Interviewer: The target is the bacterial UPF0102 protein VR68_01980, with this sequence: MYLTRERISLGRAGEEYAAKYLQKRGFRIVERNFRCKLGELDIVARDGPFLVFTEVRSMTGKAFGSPQESITDKKKKKLRQVAQFYAKFRNVGDTPMRFDVVAITADSGGNVIKLDHIVNAL

The starting minibinder is: EEDDDDDDLAALFEEFWAQFLEELRKVAGSKNSEERMRRIIRRRMRNFIELMRLLEEDEEEEQ

Here is the predicted structure of the unmutated complex.
Amino acid sequence: MYLTRERISLGRAGEEYAAKYLQKRGFRIVERNFRCKLGELDIVARDGPFLVFTEVRSMTGKAFGSPQESITDKKKKKLRQVAQFYAKFRNVGDTPMRFDVVAITADSGGNVIKLDHIVNAL
Amino acid sequence: EEDDDDDDLAALFEEFWAQFLEELRKVAGSKNSEERMRRIIRRRMRNFIELMRLLEEDEEEEQ
Repeated sequence: MYLTRERISLGRAGEEYAAKYLQKRGFRIVERNFRCKLGELDIVARDGPFLVFTEVRSMTGKAFGSPQESITDKKKKKLRQVAQFYAKFRNVGDTPMRFDVVAITADSGGNVIKLDHIVNAL
Repeated sequence: EEDDDDDDLAALFEEFWAQFLEELRKVAGSKNSEERMRRIIRRRMRNFIELMRLLEEDEEEEQ
């Protein structure tokens, strides 16, 4: 069964869950959905002295059935370039930066059944 | 296609410029405002040059 409009909004629901999770863990959300010619950043947040760029991944049904790419070297380089662009663009100064992943698994009804926070995933 | 990318980039740099002006406005009228403004200008110019370098580097890698 395809619920086309709900599938289109699942990314937003997953990102919202991730943002709330991070806030409850003491992160301060700085910005979401930053876009530039080099690429995108889902969530930018602060965790103590770190500026943390968090990639949000959402899956419904079976997380193991999808070809979930490990992050390639090319993707890692691109994410670092976008983060450098962001830091200069927003004038954040010399601050340690980190990349995290929040992976959300939801059931067919859209309920979150699992959240994995992978710190320092690059 | 290319026009959409240019519009997005223009909007992004309008935001950069607005932040720059706001920083200057915050120090206007304060002690040592001229020195503080010069520091802001130098930092923002350095950032702008680096932003252009990152965009140029990305274009070269696509070829």

Designer: All structures and binding effects discussed here are computed predictions, not laboratory measurements.

Interviewer: The first design changes the binder's glutamate 15 to arginine. What happens?

Designer: The modelled interface deteriorates. Glu15, in the first helix, forms a salt bridge with the target's Arg90, and with arginine there the binder has no reliable predicted position. Replacing an attraction with two neighbouring positive charges is the likely cause. The starting sequence remains the template, meaning the best design so far, on which each new one is built.

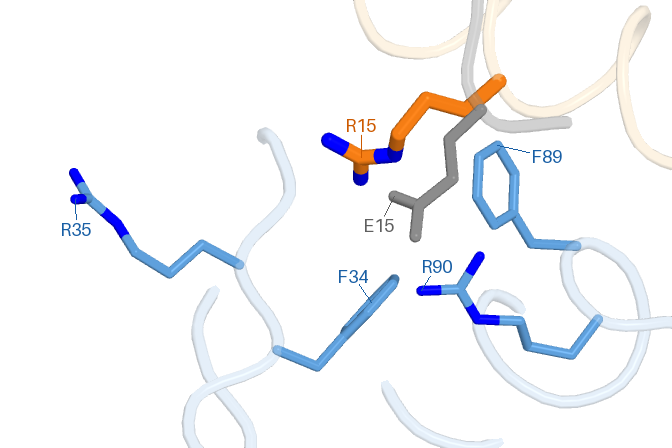
Glutamate 15 to arginine, with the old side chain in gray, the new one in orange, and the target's Phe34, Arg35, Phe89 and Arg90 in blue. Each close-up shows one of several predicted models, with close polar atoms joined by dashes; a bond that most other predictions lack is treated as absent in the text.

Interviewer: What about leucine 9 to threonine?

Designer: The modelled interface improves, and Thr9 enters the template. Leu9, in the first helix, has no consistent contact with the target, while the smaller, more polar threonine just grazes the target's Lys37. So faint a contact doesn't explain the gain.

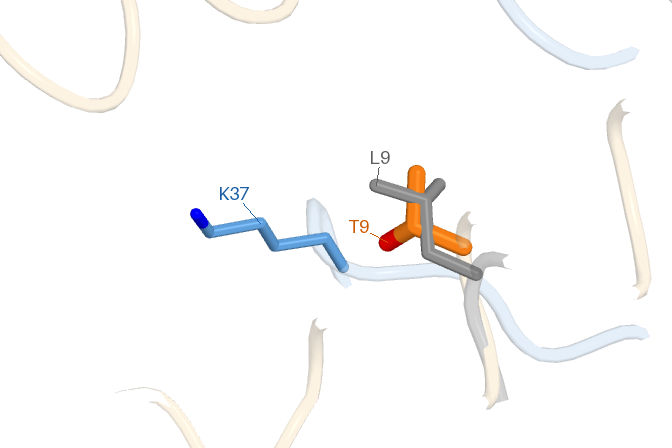
Leucine 9 to threonine, shown with the target's Lys37.

Interviewer: And leucine 51 to histidine?

Designer: That makes the modelled interface deteriorate sharply. From the second helix, Leu51 rests against the target's Phe85, Lys88 and Phe89. With histidine, the binder can't be placed with confidence. A rigid, polar ring probably suits those two aromatic rings and the lysine's carbon chain poorly. Leu51 stays.

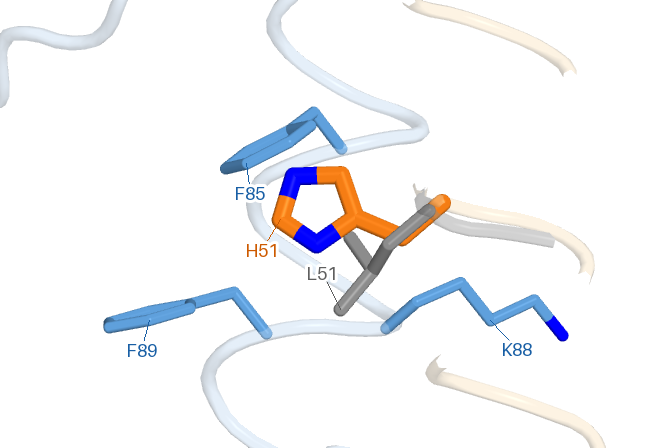
Leucine 51 to histidine, laid onto the template's pose, with the target's Phe85, Lys88 and Phe89.

Interviewer: How does asparagine 47 to glutamine fare together with leucine 51 to isoleucine?

Designer: The modelled interface deteriorates, so neither is kept. Asn47, in the second helix, lies against the target's Lys88 and hydrogen-bonds to its backbone and to the target's Asn91. The new design's docking is uncertain. A longer amide may overshoot those partners, and isoleucine's branching may fit Leu51's site less well, but the two effects can't be separated.

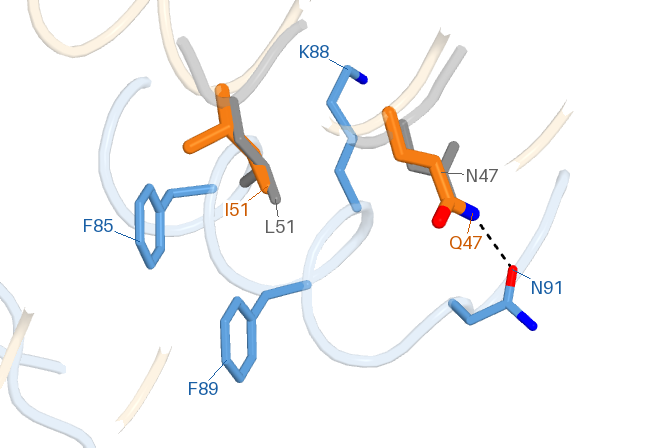
Asparagine 47 to glutamine and leucine 51 to isoleucine, with the target's Phe85, Lys88, Phe89 and Asn91.

Interviewer: What does leucine 12 to valine do?

Designer: It causes the modelled interface to deteriorate. Leu12 reaches from the first helix to the target's Cys36 and Phe89, whereas the valine design has no dependable placement. Valine is also hydrophobic but is shorter, which suggests that reach matters here. The template keeps leucine.

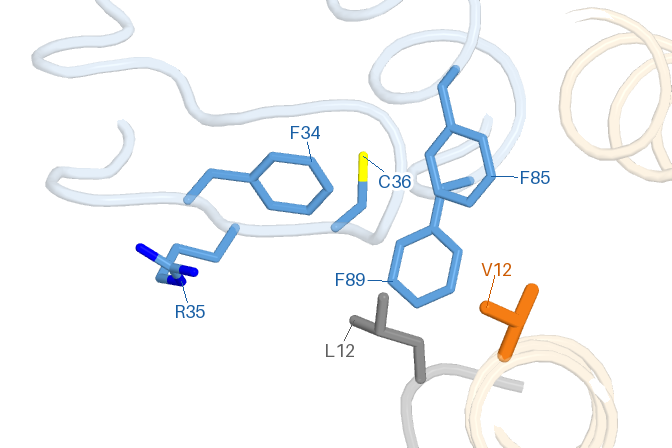
Leucine 12 to valine, with the target's Phe34, Arg35, Cys36, Phe85 and Phe89.

Interviewer: Suppose leucine 12 to valine comes with glutamate 61 to threonine?

Designer: Relative to the template, the modelled interface again deteriorates, and both mutations are dropped. Besides shortening residue 12, this design removes the charge that lets Glu61, near the end of the second helix, pair with the target's Lys77. Its bound arrangement is unresolved. Since valine alone is already unfavorable, threonine's share is unclear.

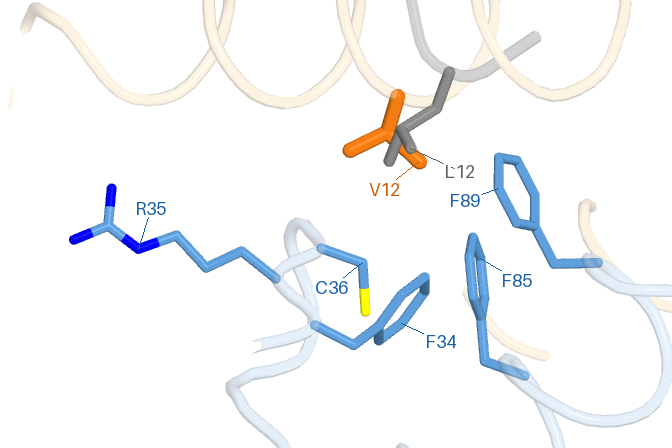
Leucine 12 to valine in the double mutant, with the target's Phe34, Arg35, Cys36, Phe85 and Phe89.

Interviewer: What follows from aspartate 8 to isoleucine?

Designer: The modelled interface improves. Asp8, in the first helix, has no lasting partner on the target, but isoleucine settles against the target's Arg35 and Cys36. It plausibly supplies nonpolar surface to cover the cysteine and the arginine's carbon chain, so a charged neighbour needn't call for an opposite charge. Ile8 joins Thr9 in the template.

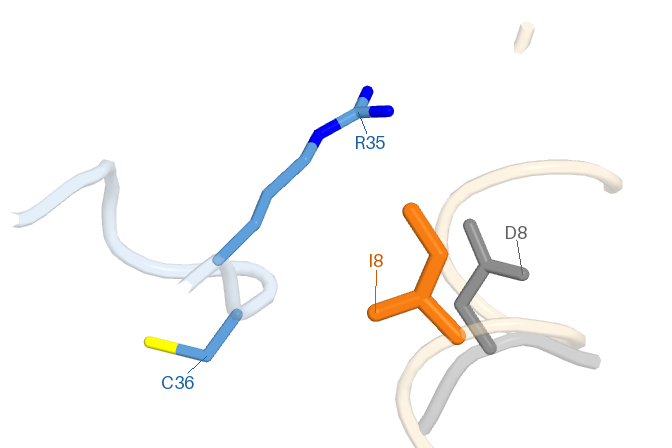
Aspartate 8 to isoleucine, shown with the target's Arg35 and Cys36.

Interviewer: And glutamate 61 to aspartate?

Designer: The modelled interface is essentially unchanged. The shorter acid gives up the salt bridge to the target's Lys77 and only brushes its Gln81. That bridge therefore seems to contribute little, perhaps because water competes for charges near a helix end. The template retains Glu61.

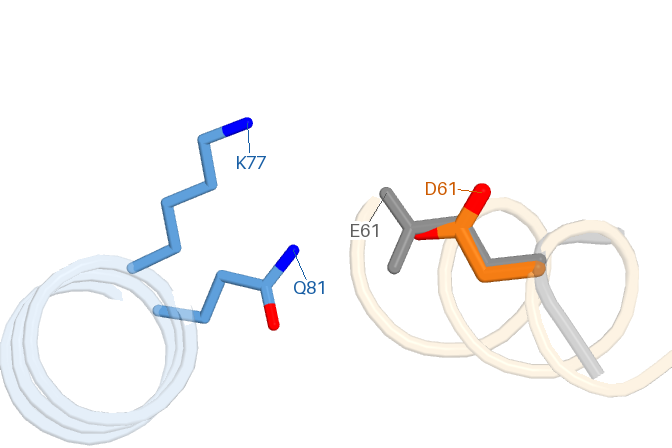
Glutamate 61 to aspartate, with the target's Lys77 and Gln81.

Interviewer: What is the effect of leucine 55 to lysine?

Designer: A large deterioration of the modelled interface. Leu55, in the second helix, nestles among the target's Lys37, Leu38 and Phe85, and no trustworthy arrangement emerges with lysine. It would bring a positive charge into a mostly nonpolar site beside another lysine, which is probably costly. Leu55 stays.

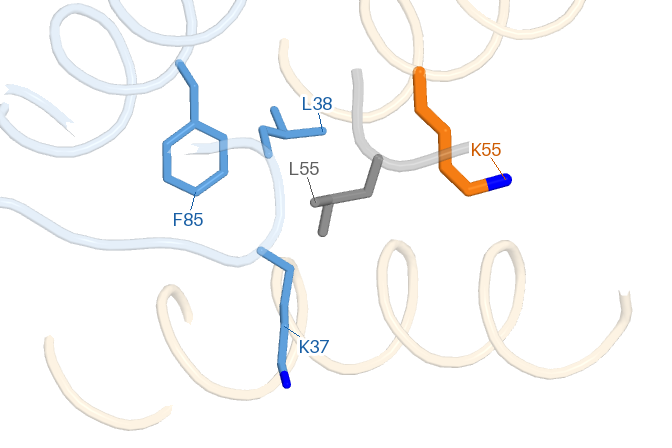
Leucine 55 to lysine, with the target's Lys37, Leu38 and Phe85.

Interviewer: How about aspartate 5 to phenylalanine?

Designer: Here the modelled interface deteriorates. Asp5, early in the first helix, leans on the target's Lys37, while phenylalanine loses that contact and merely skims the target's Arg35. The ring apparently finds little to cover, and an acid may better suit these positive surroundings, even without a salt bridge. Asp5 is retained.

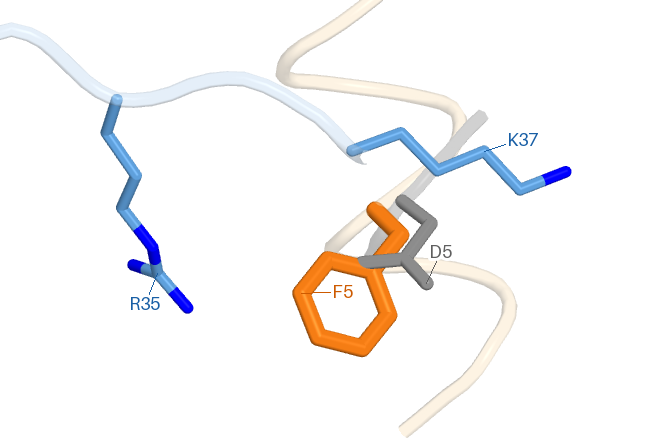
Aspartate 5 to phenylalanine, with the target's Arg35 and Lys37.

Interviewer: What happens with arginine 44 to isoleucine?

Designer: The modelled interface holds about level. Arg44, in the second helix, touches the target's Asn91, while isoleucine finds no regular partner, and the binder shifts. Its Ala11 now meets the target's Lys37, and its Leu12 gains the target's Leu38 and Phe85. Meanwhile, its Asp5 leaves Lys37, and its Ile8 leaves the target's Arg35 and Cys36. The gains and losses appear to cancel, and the template stands.

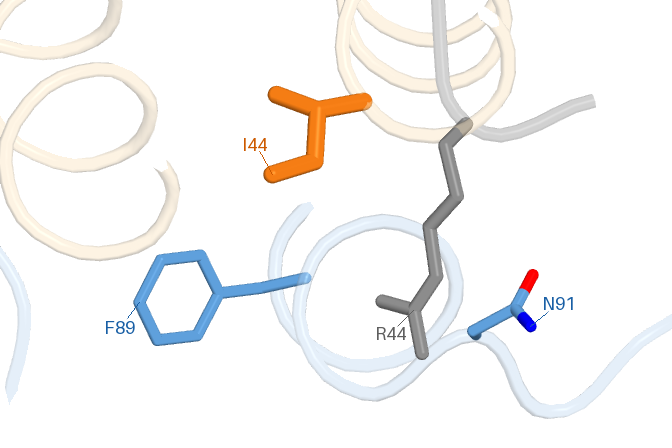
Arginine 44 to isoleucine, with the target's Phe89 and Asn91.

Interviewer: And asparagine 47 to tyrosine, combined with leucine 55 to phenylalanine?

Designer: The modelled interface deteriorates severely, and neither mutation carries forward. In the template, Asn47 hydrogen-bonds to the target's Lys88 backbone and Asn91, and Leu55 fits against the target's Lys37, Leu38 and Phe85. With both replaced, the binder's position becomes doubtful. Either bulky ring could crowd its site, so neither can be blamed alone.

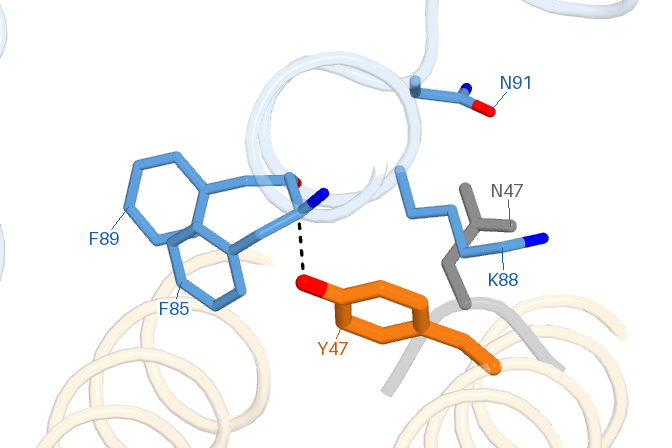
Asparagine 47 to tyrosine in the double mutant, with the target's Phe85, Lys88, Phe89 and Asn91.

Interviewer: What comes of leucine 55 to alanine?

Designer: The modelled interface deteriorates greatly, so the template is unaltered. No convincing docking is predicted, and a lone methyl group presumably can't fill the space leucine occupies between the target's Lys37, Leu38 and Phe85. Because alanine adds no charge, losing nonpolar bulk seems sufficient to do the damage.

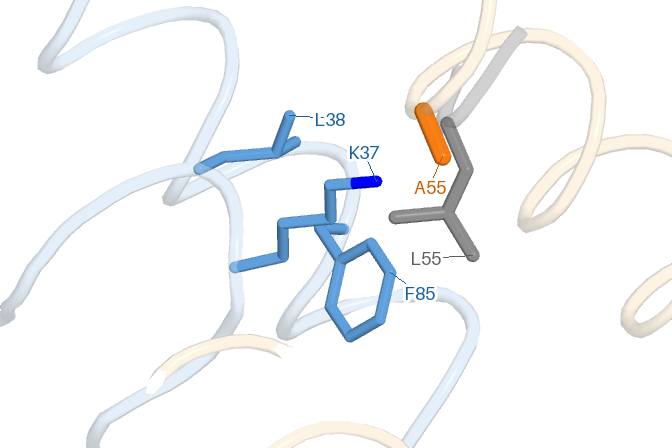
Leucine 55 to alanine, with the target's Lys37, Leu38 and Phe85.

Interviewer: How does the binder fare with glutamate 34 to proline plus leucine 51 to methionine?

Designer: The modelled interface improves greatly, and both enter the template. Met51 lies against the same target residues as leucine did: Phe85, Lys88 and Phe89. Being nonpolar, unbranched and flexible, it may conform to them better than leucine, isoleucine or histidine. The binder's residue 34, early in the second helix, makes no stable target contact before or after, though proline could stiffen the backbone there. The contacts don't explain the gain, and neither mutation can take the credit alone.

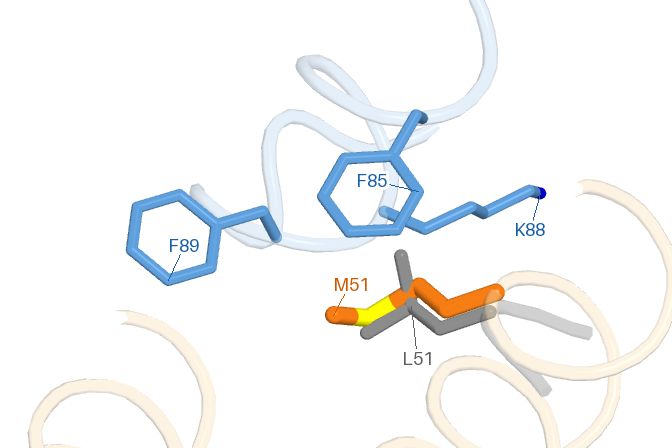
Leucine 51 to methionine in the double mutant, with the target's Phe85, Lys88 and Phe89.

Interviewer: What about glutamine 19 to arginine?

Designer: There is no appreciable change in the modelled interface. Gln19, in the first helix, only lightly meets the target's Phe89 and Arg90. Arginine puts a like charge near Arg90, but may be tolerated because it displaces no substantial contact. Gln19 stays.

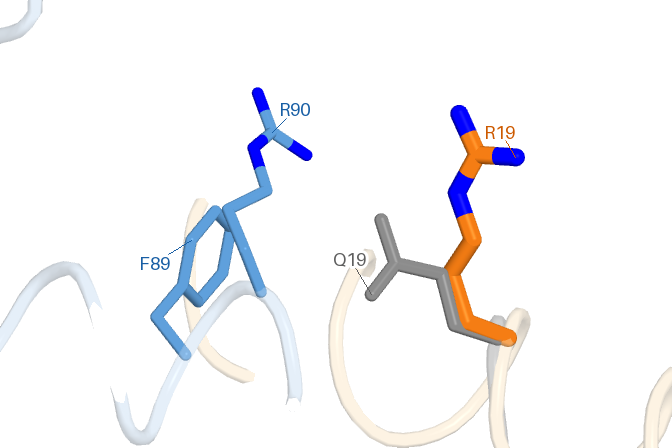
Glutamine 19 to arginine, with the target's Phe89 and Arg90.

Interviewer: And glutamate 50 to aspartate, along with arginine 53 to alanine?

Designer: The modelled interface stays much the same. Both sit in the second helix. Glu50 rests on the target's Lys88, and aspartate keeps that contact while adding a salt bridge to it. Residue 53 has no persistent target contact in either form. The pair brings no net benefit despite the extra bridge, and isn't kept.

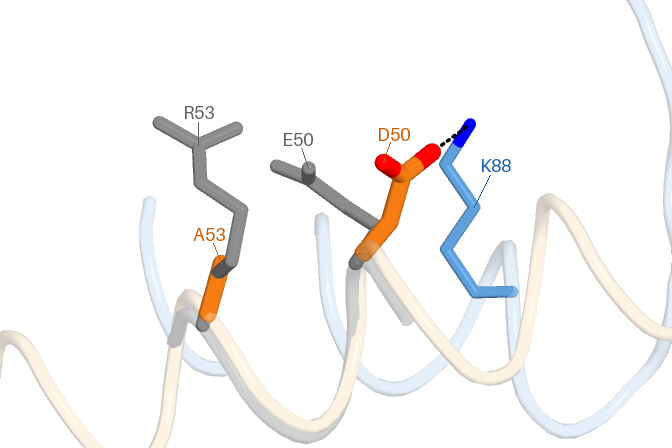
Glutamate 50 to aspartate and arginine 53 to alanine, with the target's Lys88.

Interviewer: What does leucine 55 to glutamate do?

Designer: The modelled interface deteriorates steeply, and Leu55 remains. Glutamate could in principle pair with the target's Lys37, yet the binder finds no credible position. The likely problem is a charge where leucine covered the target's Leu38 and Phe85, consistent with a site that needs a well-fitted nonpolar side chain.

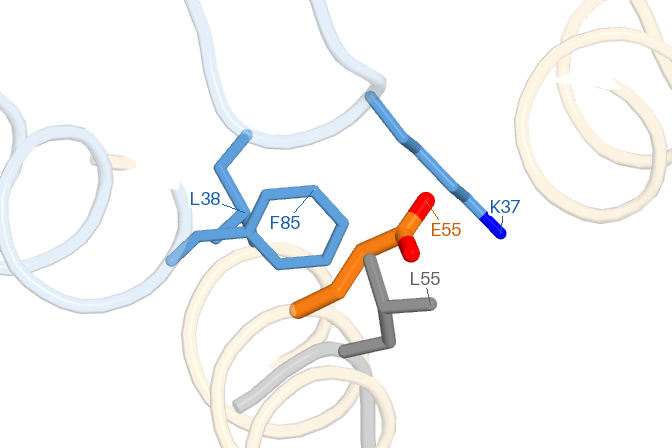
Leucine 55 to glutamate, laid onto the template's pose, with the target's Lys37, Leu38 and Phe85.

Interviewer: Which design is best overall?

Designer: The one carrying aspartate 8 to isoleucine, leucine 9 to threonine, glutamate 34 to proline and leucine 51 to methionine. Its modelled interface is greatly improved over the start and is predicted with confidence. Its sequence is: EEDDDDDITAALFEEFWAQFLEELRKVAGSKNSPERMRRIIRRRMRNFIEMMRLLEEDEEEEQ

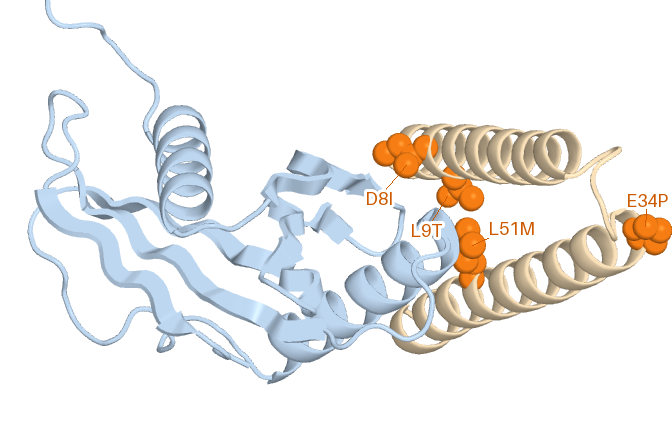
The whole final complex, with the target in pale blue, the binder in pale orange, and side chains that differ from the start as orange spheres.

Interviewer: So what does this target want from a binder?

Designer: The predictions favor a nonpolar face over the target's Phe85, Phe89, Leu38 and Cys36, built from the binder's Leu12, Phe16, Met51, Leu54 and Leu55 and extended by Ile8. Leucine is the preferred side chain among those tried at 12 and 55. Methionine does well at 51, at least alongside Pro34, and Thr9 helps for reasons the contacts don't reveal.

Around that face, they favor an acid at binder position 15 for the target's Arg90, and probably asparagine at 47 for the target's Lys88 backbone and Asn91. Binder positions 19, 44, 50, 53 and 61 tolerate the mutations tried, without gain.

They disfavor either charge or a tiny side chain at 55, histidine at 51, shortening at 12, charge reversal at 15 and phenylalanine at 5. They also count against Gln47 paired with Ile51, and against aromatic rings at 47 and 55 together.